# Side-chain changes in a minibinder against a DsrE family protein

The site on this betaproteobacterial DsrE family protein posed a mixed chemical problem: small nonpolar side chains lay beside amides and hydroxyls, so a binder had to cover a water-repelling patch while accommodating the polar groups around it. All structures and outcomes here were computed, with a prediction model standing in for any assay.

Target sequence: MYHLSDGVAQASRAMNNIRNHLTADPTVKIVVVAHGAGLDFLLDGATGSNGQPFAGAIADLANKGVRFAACNNTLQTRNISRDRLAMETAVVPSGVAEVARLQSREQFVYLRP

Starting binder, 63 residues: NPSRRRRLSRATLRRWLQIGREADDENDRKAIVAVLRELGMPEFSGIRVEDLDDGSYDEALAQ

Predicted starting complex, target first:
Amino acid sequence: MYHLSDGVAQASRAMNNIRNHLTADPTVKIVVVAHGAGLDFLLDGATGSNGQPFAGAIADLANKGVRFAACNNTLQTRNISRDRLAMETAVVPSGVAEVARLQSREQFVYLRP
Amino acid sequence: NPSRRRRLSRATLRRWLQIGREADDENDRKAIVAVLRELGMPEFSGIRVEDLDDGSYDEALAQ
Repeated sequence: MYHLSDGVAQASRAMNNIRNHLTADPTVKIVVVAHGAGLDFLLDGATGSNGQPFAGAIADLANKGVRFAACNNTLQTRNISRDRLAMETAVVPSGVAEVARLQSREQFVYLRP
Repeated sequence: NPSRRRRLSRATLRRWLQIGREADDENDRKAIVAVLRELGMPEFSGIRVEDLDDGSYDEALAQ
């Protein structure tokens, strides 16, 4: 899984890493878990440092089976409506607990771009 | 137990402590502490949210 907590610069690196990862292993199962500032790239209108929107990359990766998980605690603390999330996004109760659950119960490898 | 991690690495557990410490949201900090308590390991049975910040559990796992 890819753990995102550090804002859109990290998310840009993650999107590139995930594209390369899928090229190297087309059958790999990938989950992106976002909380805190790491959730920002999933919001409508979000852009990377080069001004490119994230929406196209999220849609392309979701079509290739990549799962995107957003922390509900972050949404509530930041007063962000779920309607602002990319439509491909699933909401989980806690981003940090989802990281732990994926490692302990589903044998996901931990990756932090 | 195939539905549970019985042998999580010390490095993984130290990572979870660090993730909890760095979480901005108090409910996320509480959530990772609850996960640690539910592992059934005696050394975590008394862990509290404030314990994330003092490094005592991290030090114990390094040994």

In the starting model, the binder's second helix laid R15, W16 and I19 against the target, chiefly around V96, A100 and Y110. Binder D25, in the following loop, and N27, D28 and I32, in the third helix, reached target N73, T77, S94 and V96 between them. Each design was made from the running best and compared with it. All mutations were in the binder.

## 1. W16L + Q18R

This pair was expected to hurt. In the second helix, W16 had covered target A100 and S104 and hydrogen-bonded to Q103, whereas the smaller leucine kept only A100. Position 18 made no lasting contact in either form, so the missing indole ring was the likelier cause.

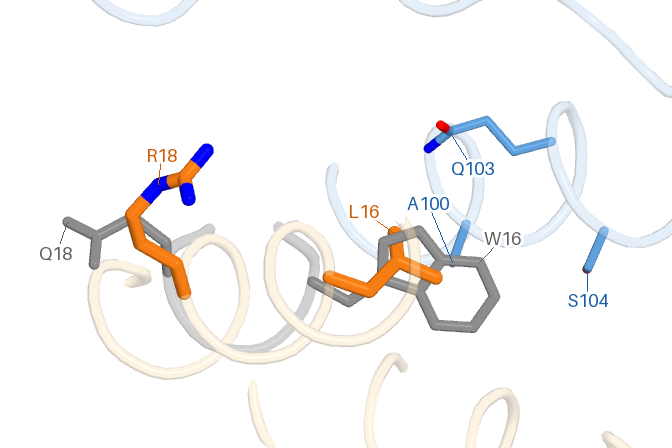
W16L + Q18R near target A100, Q103 and S104, with old side chains gray, new ones orange and target residues blue. Here and below, any dashes link polar atoms that lie close in one sampled model; a bond that most other predictions lack is treated as absent in the text.

## 2. R5H + E22D

No real change was predicted. Position 5, in the first helix, stayed clear of the target. Shortening E22 in the second helix broke its salt bridge to target R112, which apparently contributed little.

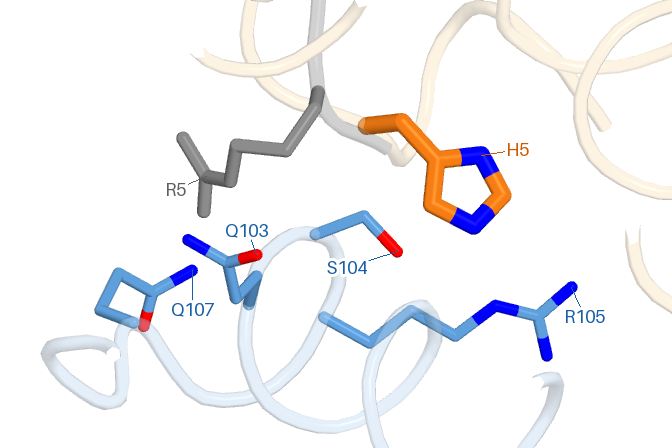
R5H near target Q103, S104, R105 and Q107.

## 3. D25S + D28K

The result was a large predicted loss, with no reliable bound arrangement. D25 had hydrogen-bonded to target T77, and D28 to target N73 and S94. A long, positive lysine could hardly reproduce the latter bonds, although the two mutations were not separated.

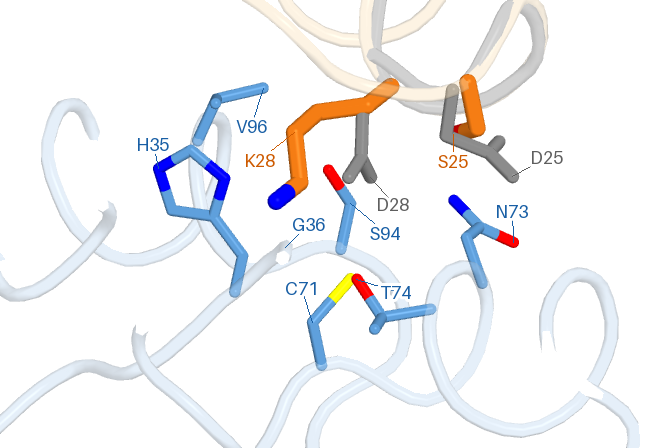
D25S + D28K, overlaid on the earlier pose, near target N73, T74, S94 and V96.

## 4. D25L

Leucine at this loop position was computed to be strongly unfavorable. It lay against target N73, T74 and T77 but gave up the hydrogen bond to T77. A bulky hydrocarbon probably suited this polar patch poorly, despite touching more of it.

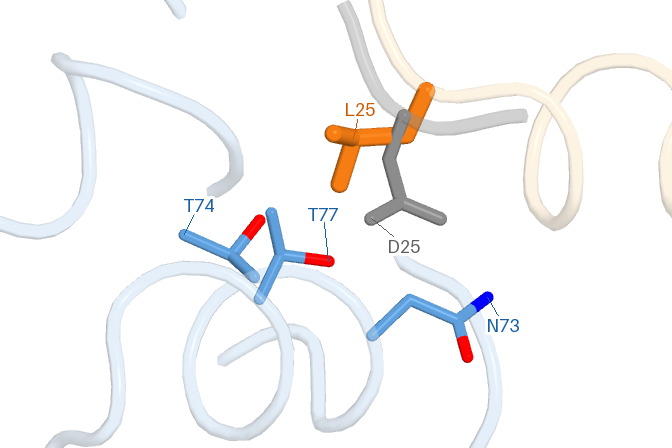
D25L beside target N73, T74 and T77.

## 5. D28S

D28S was expected to hurt greatly, and the binder could no longer be placed with confidence. Serine can form hydrogen bonds, but was probably too short to bridge target N73 and S94 while resting on V96, as aspartate had.

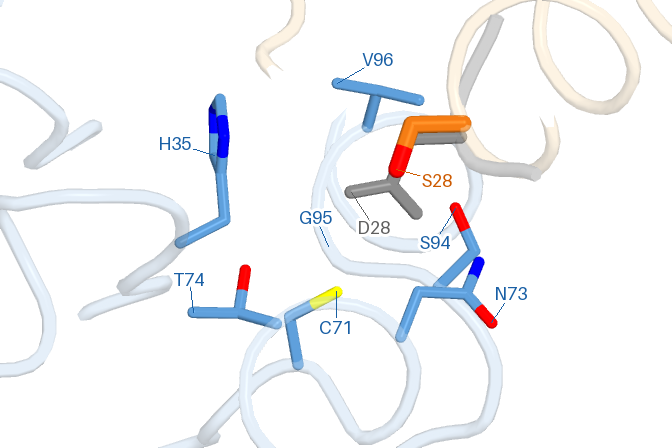
D28S near target N73, S94 and V96.

## 6. I19L + N27A

These mutations gave a large predicted loss. I19 had fitted among target H3, V96 and Y110, whereas leucine, equal in size but differently branched, met V96 and V99 instead. In the third helix, A27 only grazed target N73, where asparagine had rested. Either change could have been responsible.

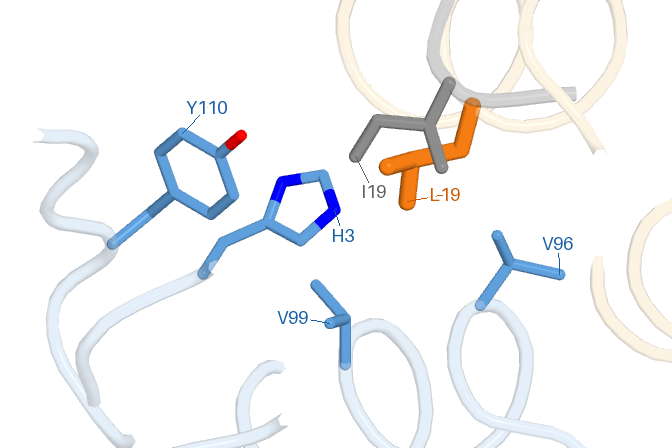
I19L among target H3, V96, V99 and Y110.

## 7. W16R

Arginine here was computed to be highly unfavorable, leaving the binder's position uncertain. Although long and able to donate hydrogen bonds, it presumably could not replace a broad, uncharged ring over target A100 and S104.

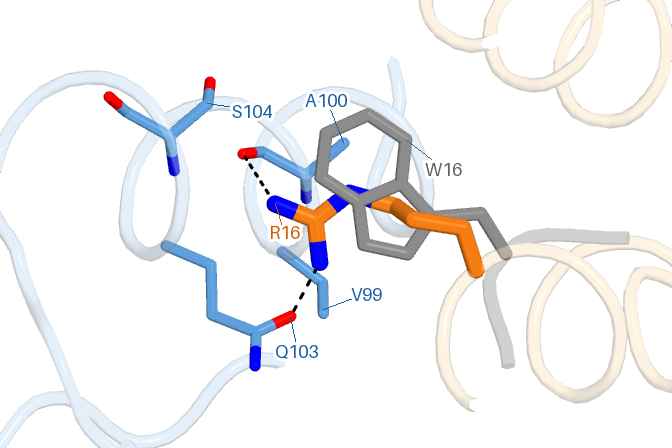
W16R near target V99, A100, Q103 and S104.

## 8. R4L

R4L was computed to be neutral. Both side chains merely brushed target S104 from the first helix, suggesting that charge mattered little at this fringe.

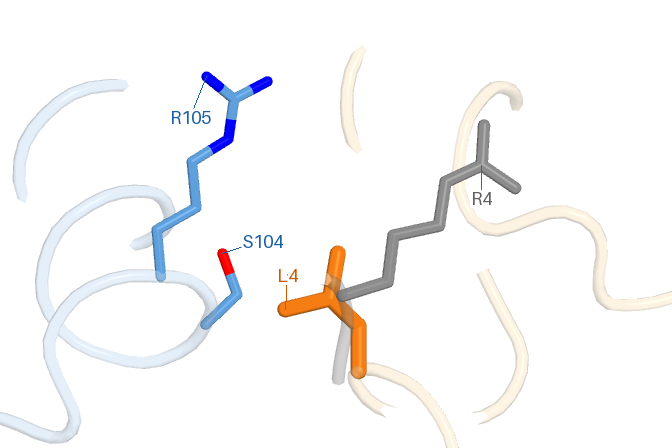
R4L near target S104 and R105.

## 9. D28V

A large loss was predicted, and no dependable complex emerged. Valine might have suited neighboring target V96, but its side chain could not hydrogen-bond to N73 or S94. As serine had also fared badly, the position seemed to need both reach and polarity.

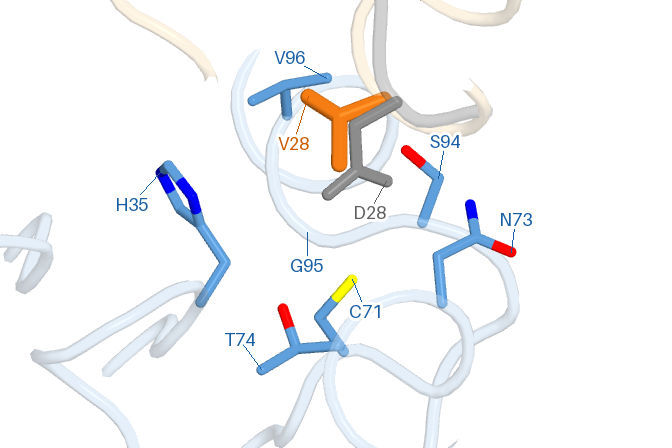
D28V, overlaid on the earlier pose, near target N73, S94 and V96.

## 10. I19T + A23F

The pair was expected to hurt severely, and the model settled on no clear placement. Threonine offered less nonpolar surface to target H3, V96 and Y110. Phenylalanine may also have crowded the loop, where A23 had just reached target V96.

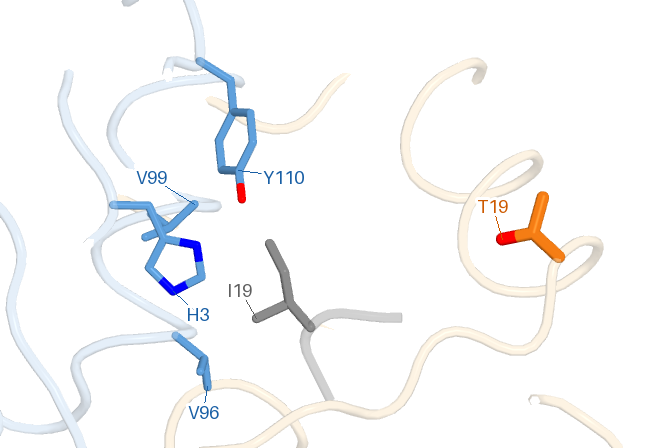
I19T, overlaid on the earlier pose, near target H3, V96, V99 and Y110.

## 11. W16F + V35N

This design was computed to be strongly unfavorable and lacked a trustworthy binding mode. Phenylalanine kept an aromatic ring but not the indole NH available to target Q103. In the third helix, V35N put an amide where valine had skimmed nonpolar target A97 and A100, so the cost may have been shared.

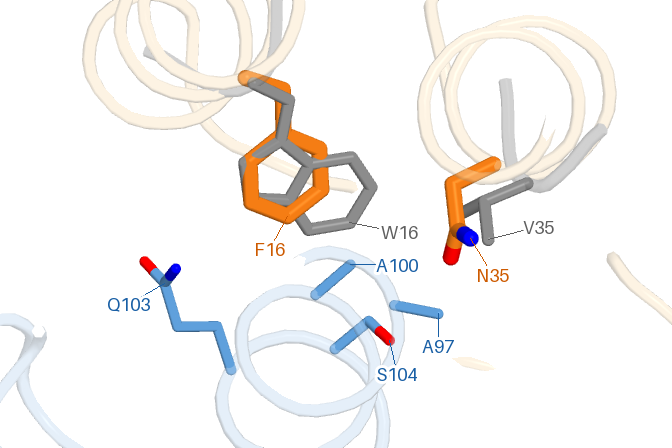
W16F + V35N near target A97, A100, Q103 and S104.

## 12. R5K + I32K

Together these brought a large predicted loss and an unresolved interface. R5K was a conservative change away from the target. I32K was the more plausible cause, since it put a charge where isoleucine had covered target V96.

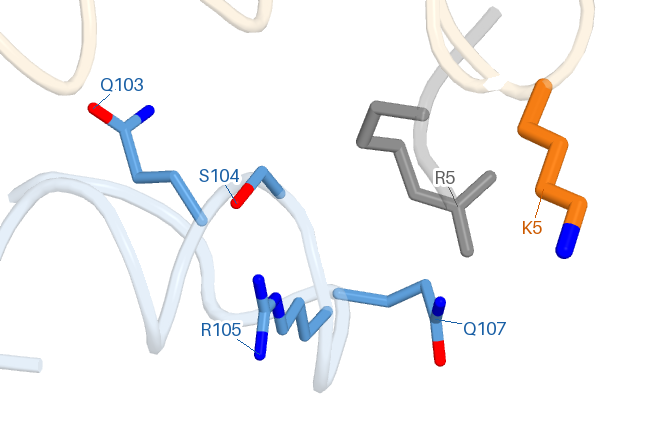
R5K, overlaid on the earlier pose, near target Q103, S104, R105 and Q107.

## 13. D28N + I32M

This pair was expected to help, and the design became the running best. N28, shaped like aspartate but uncharged, kept the hydrogen bonds to target N73 and S94, and M32 still covered V96.

The contact changes lay in the loop. Binder D24 now lay against target G36 and hydrogen-bonded to its backbone and to H35, while binder D25 left target N73. Removing a nearby negative charge may have let D24 settle there, but neither mutation was tested alone.

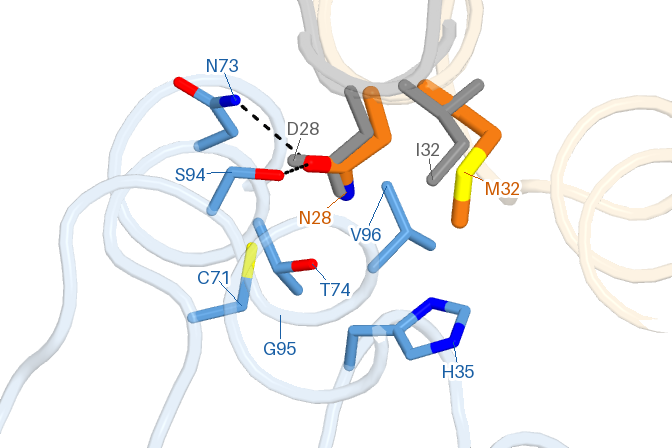
D28N + I32M near target H35, N73, S94 and V96.

## 14. W16L + N28D

The outcome was a predicted loss. L16 again kept target A100 but lost Q103 and S104. D28 made the same contacts as N28, yet binder D24 lost its hold on target H35 and G36 although M32 remained. This fitted a link between N28 and the loop contacts, but W16L prevented a clean attribution.

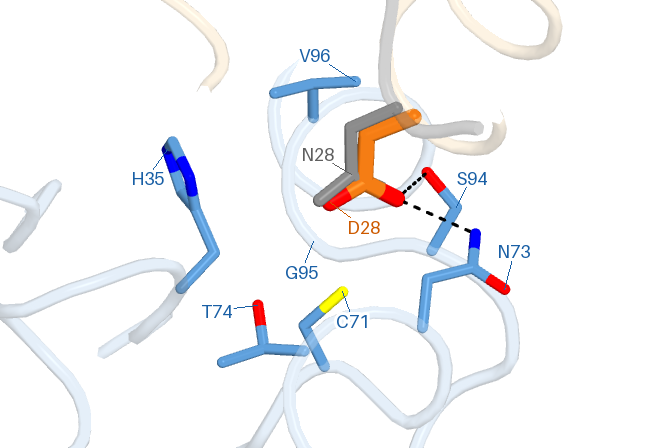
N28D near target H35, N73, S94 and V96.

## 15. D25T

Threonine was computed to be favorable and joined N28 and M32 in the running best. It stayed against target T77 but lost aspartate's hydrogen bond, so the contacts alone did not explain the gain. Given the earlier result with leucine, a compact, uncharged, partly polar residue may have fitted this spot best.

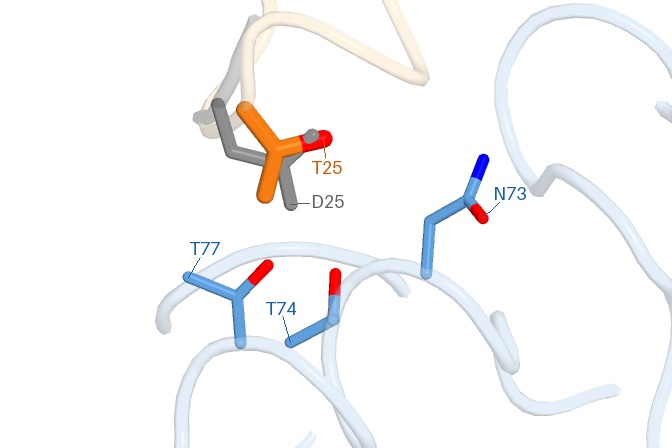
D25T beside target N73, T74 and T77.

## 16. R15E + I19Q

These second-helix mutations were expected to hurt badly, and no convincing complex was modelled. R15E reversed the charge of a side chain that had lain on target Y110. I19Q put an amide against target V96 and Y110, where a hydrocarbon probably fitted better. Their effects could not be separated.

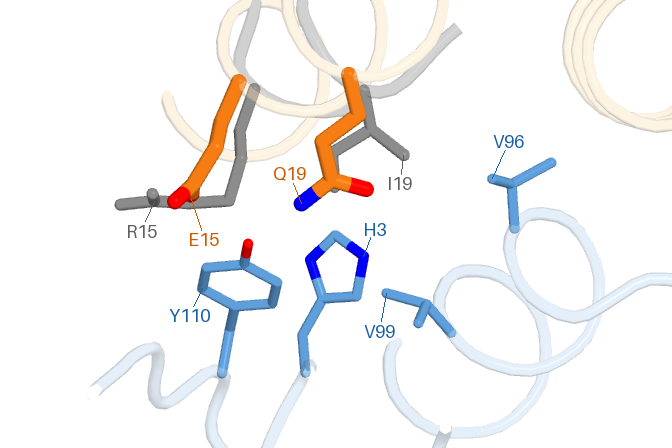
R15E + I19Q, overlaid on the earlier pose, near target H3, V96, V99 and Y110.

## 17. T12V + T25E

A loss was predicted despite added contact. V12, in the second helix, sat more firmly against target Q103 than threonine had, and E25 reached target N73 as well as T77. Restoring charge and adding length at position 25 may have been the cost, though V12 was not ruled out.

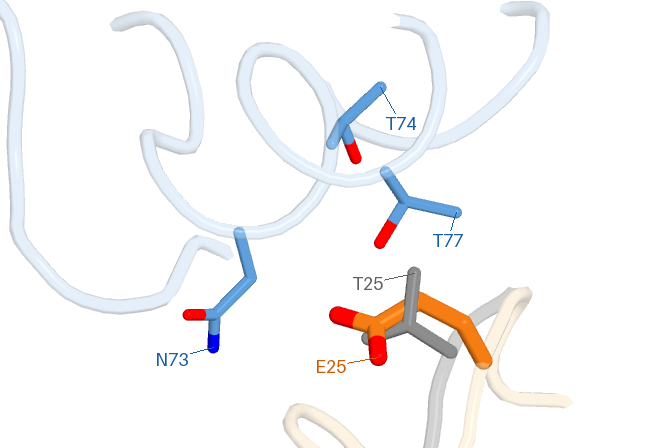
T25E beside target N73, T74 and T77.

## 18. R15M + W16N

The combination was computed to be very unfavorable. M15 still lay on target Y110, and N16 kept both target A100 and the hydrogen bond to Q103, but lost S104. That bond was apparently not enough without tryptophan's broad ring, although removing R15's charge may also have contributed.

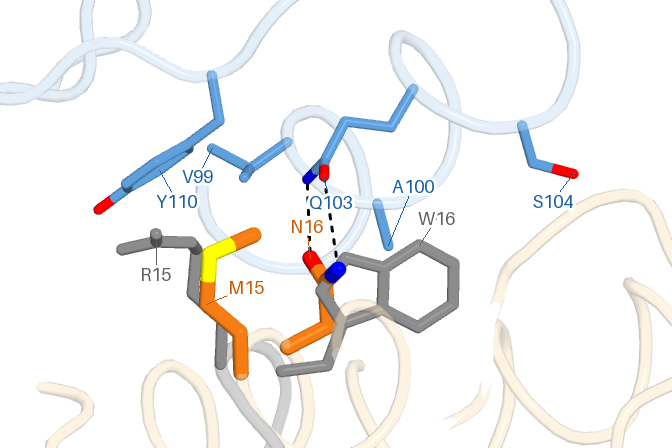
R15M + W16N near target A100, Q103, S104 and Y110.

## 19. R7Q

R7Q was expected neither to help nor to hurt, and was not kept. Arginine in the first helix had made no persistent contact, and glutamine only skirted target S104 and Q107.

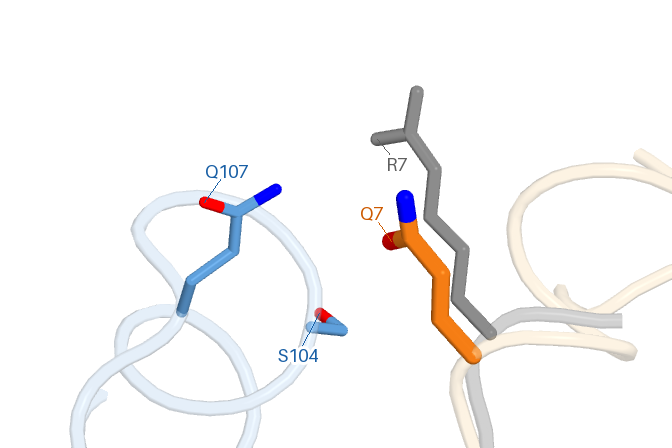
R7Q near target S104 and Q107.

## What the predictions favored

The best design overall was design 15, carrying D25T + D28N + I32M. It represented a large predicted gain over the start, and its interface was modelled with confidence.

Final binder: NPSRRRRLSRATLRRWLQIGREADTENNRKAMVAVLRELGMPEFSGIRVEDLDDGSYDEALAQ

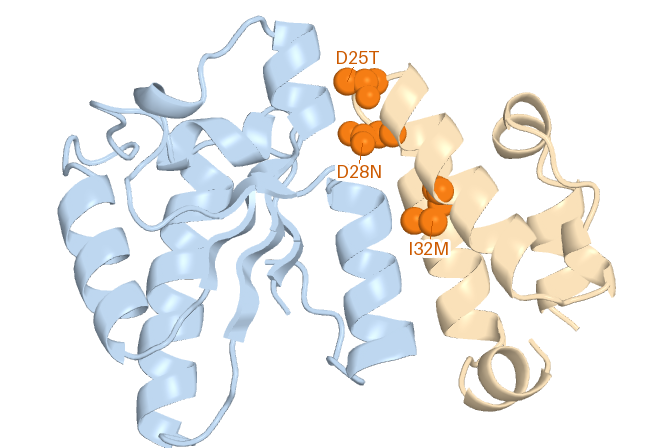
The final complex, with the target pale blue, the binder pale orange and side chains that differ from the start as orange spheres.

The predictions favored a nonpolar center bordered by closely fitted polar groups. Binder position 16 called for tryptophan, spanning target A100, Q103 and S104, and every design that replaced it lost ground. Isoleucine at 19, among target H3, V96 and Y110, and arginine at 15, on Y110, appeared worth keeping, though they were changed only in pairs. Position 32 took a nonpolar side chain, with the final methionine covering target V96 and A100.

On the polar side, binder position 28 needed the shape of aspartate or asparagine to bridge target N73 and S94, and the best design used asparagine. Threonine was preferred at 25, against target T77. Binder D24 completed the final interface by hydrogen-bonding to target H35, T74 and the G36 backbone.

The predictions argued against charged or polar replacements over target V96, long or bulky residues at binder position 25, and serine or valine at 28. The changes tried at binder positions 4, 5, 7 and 22 made little computed difference when the center was left intact.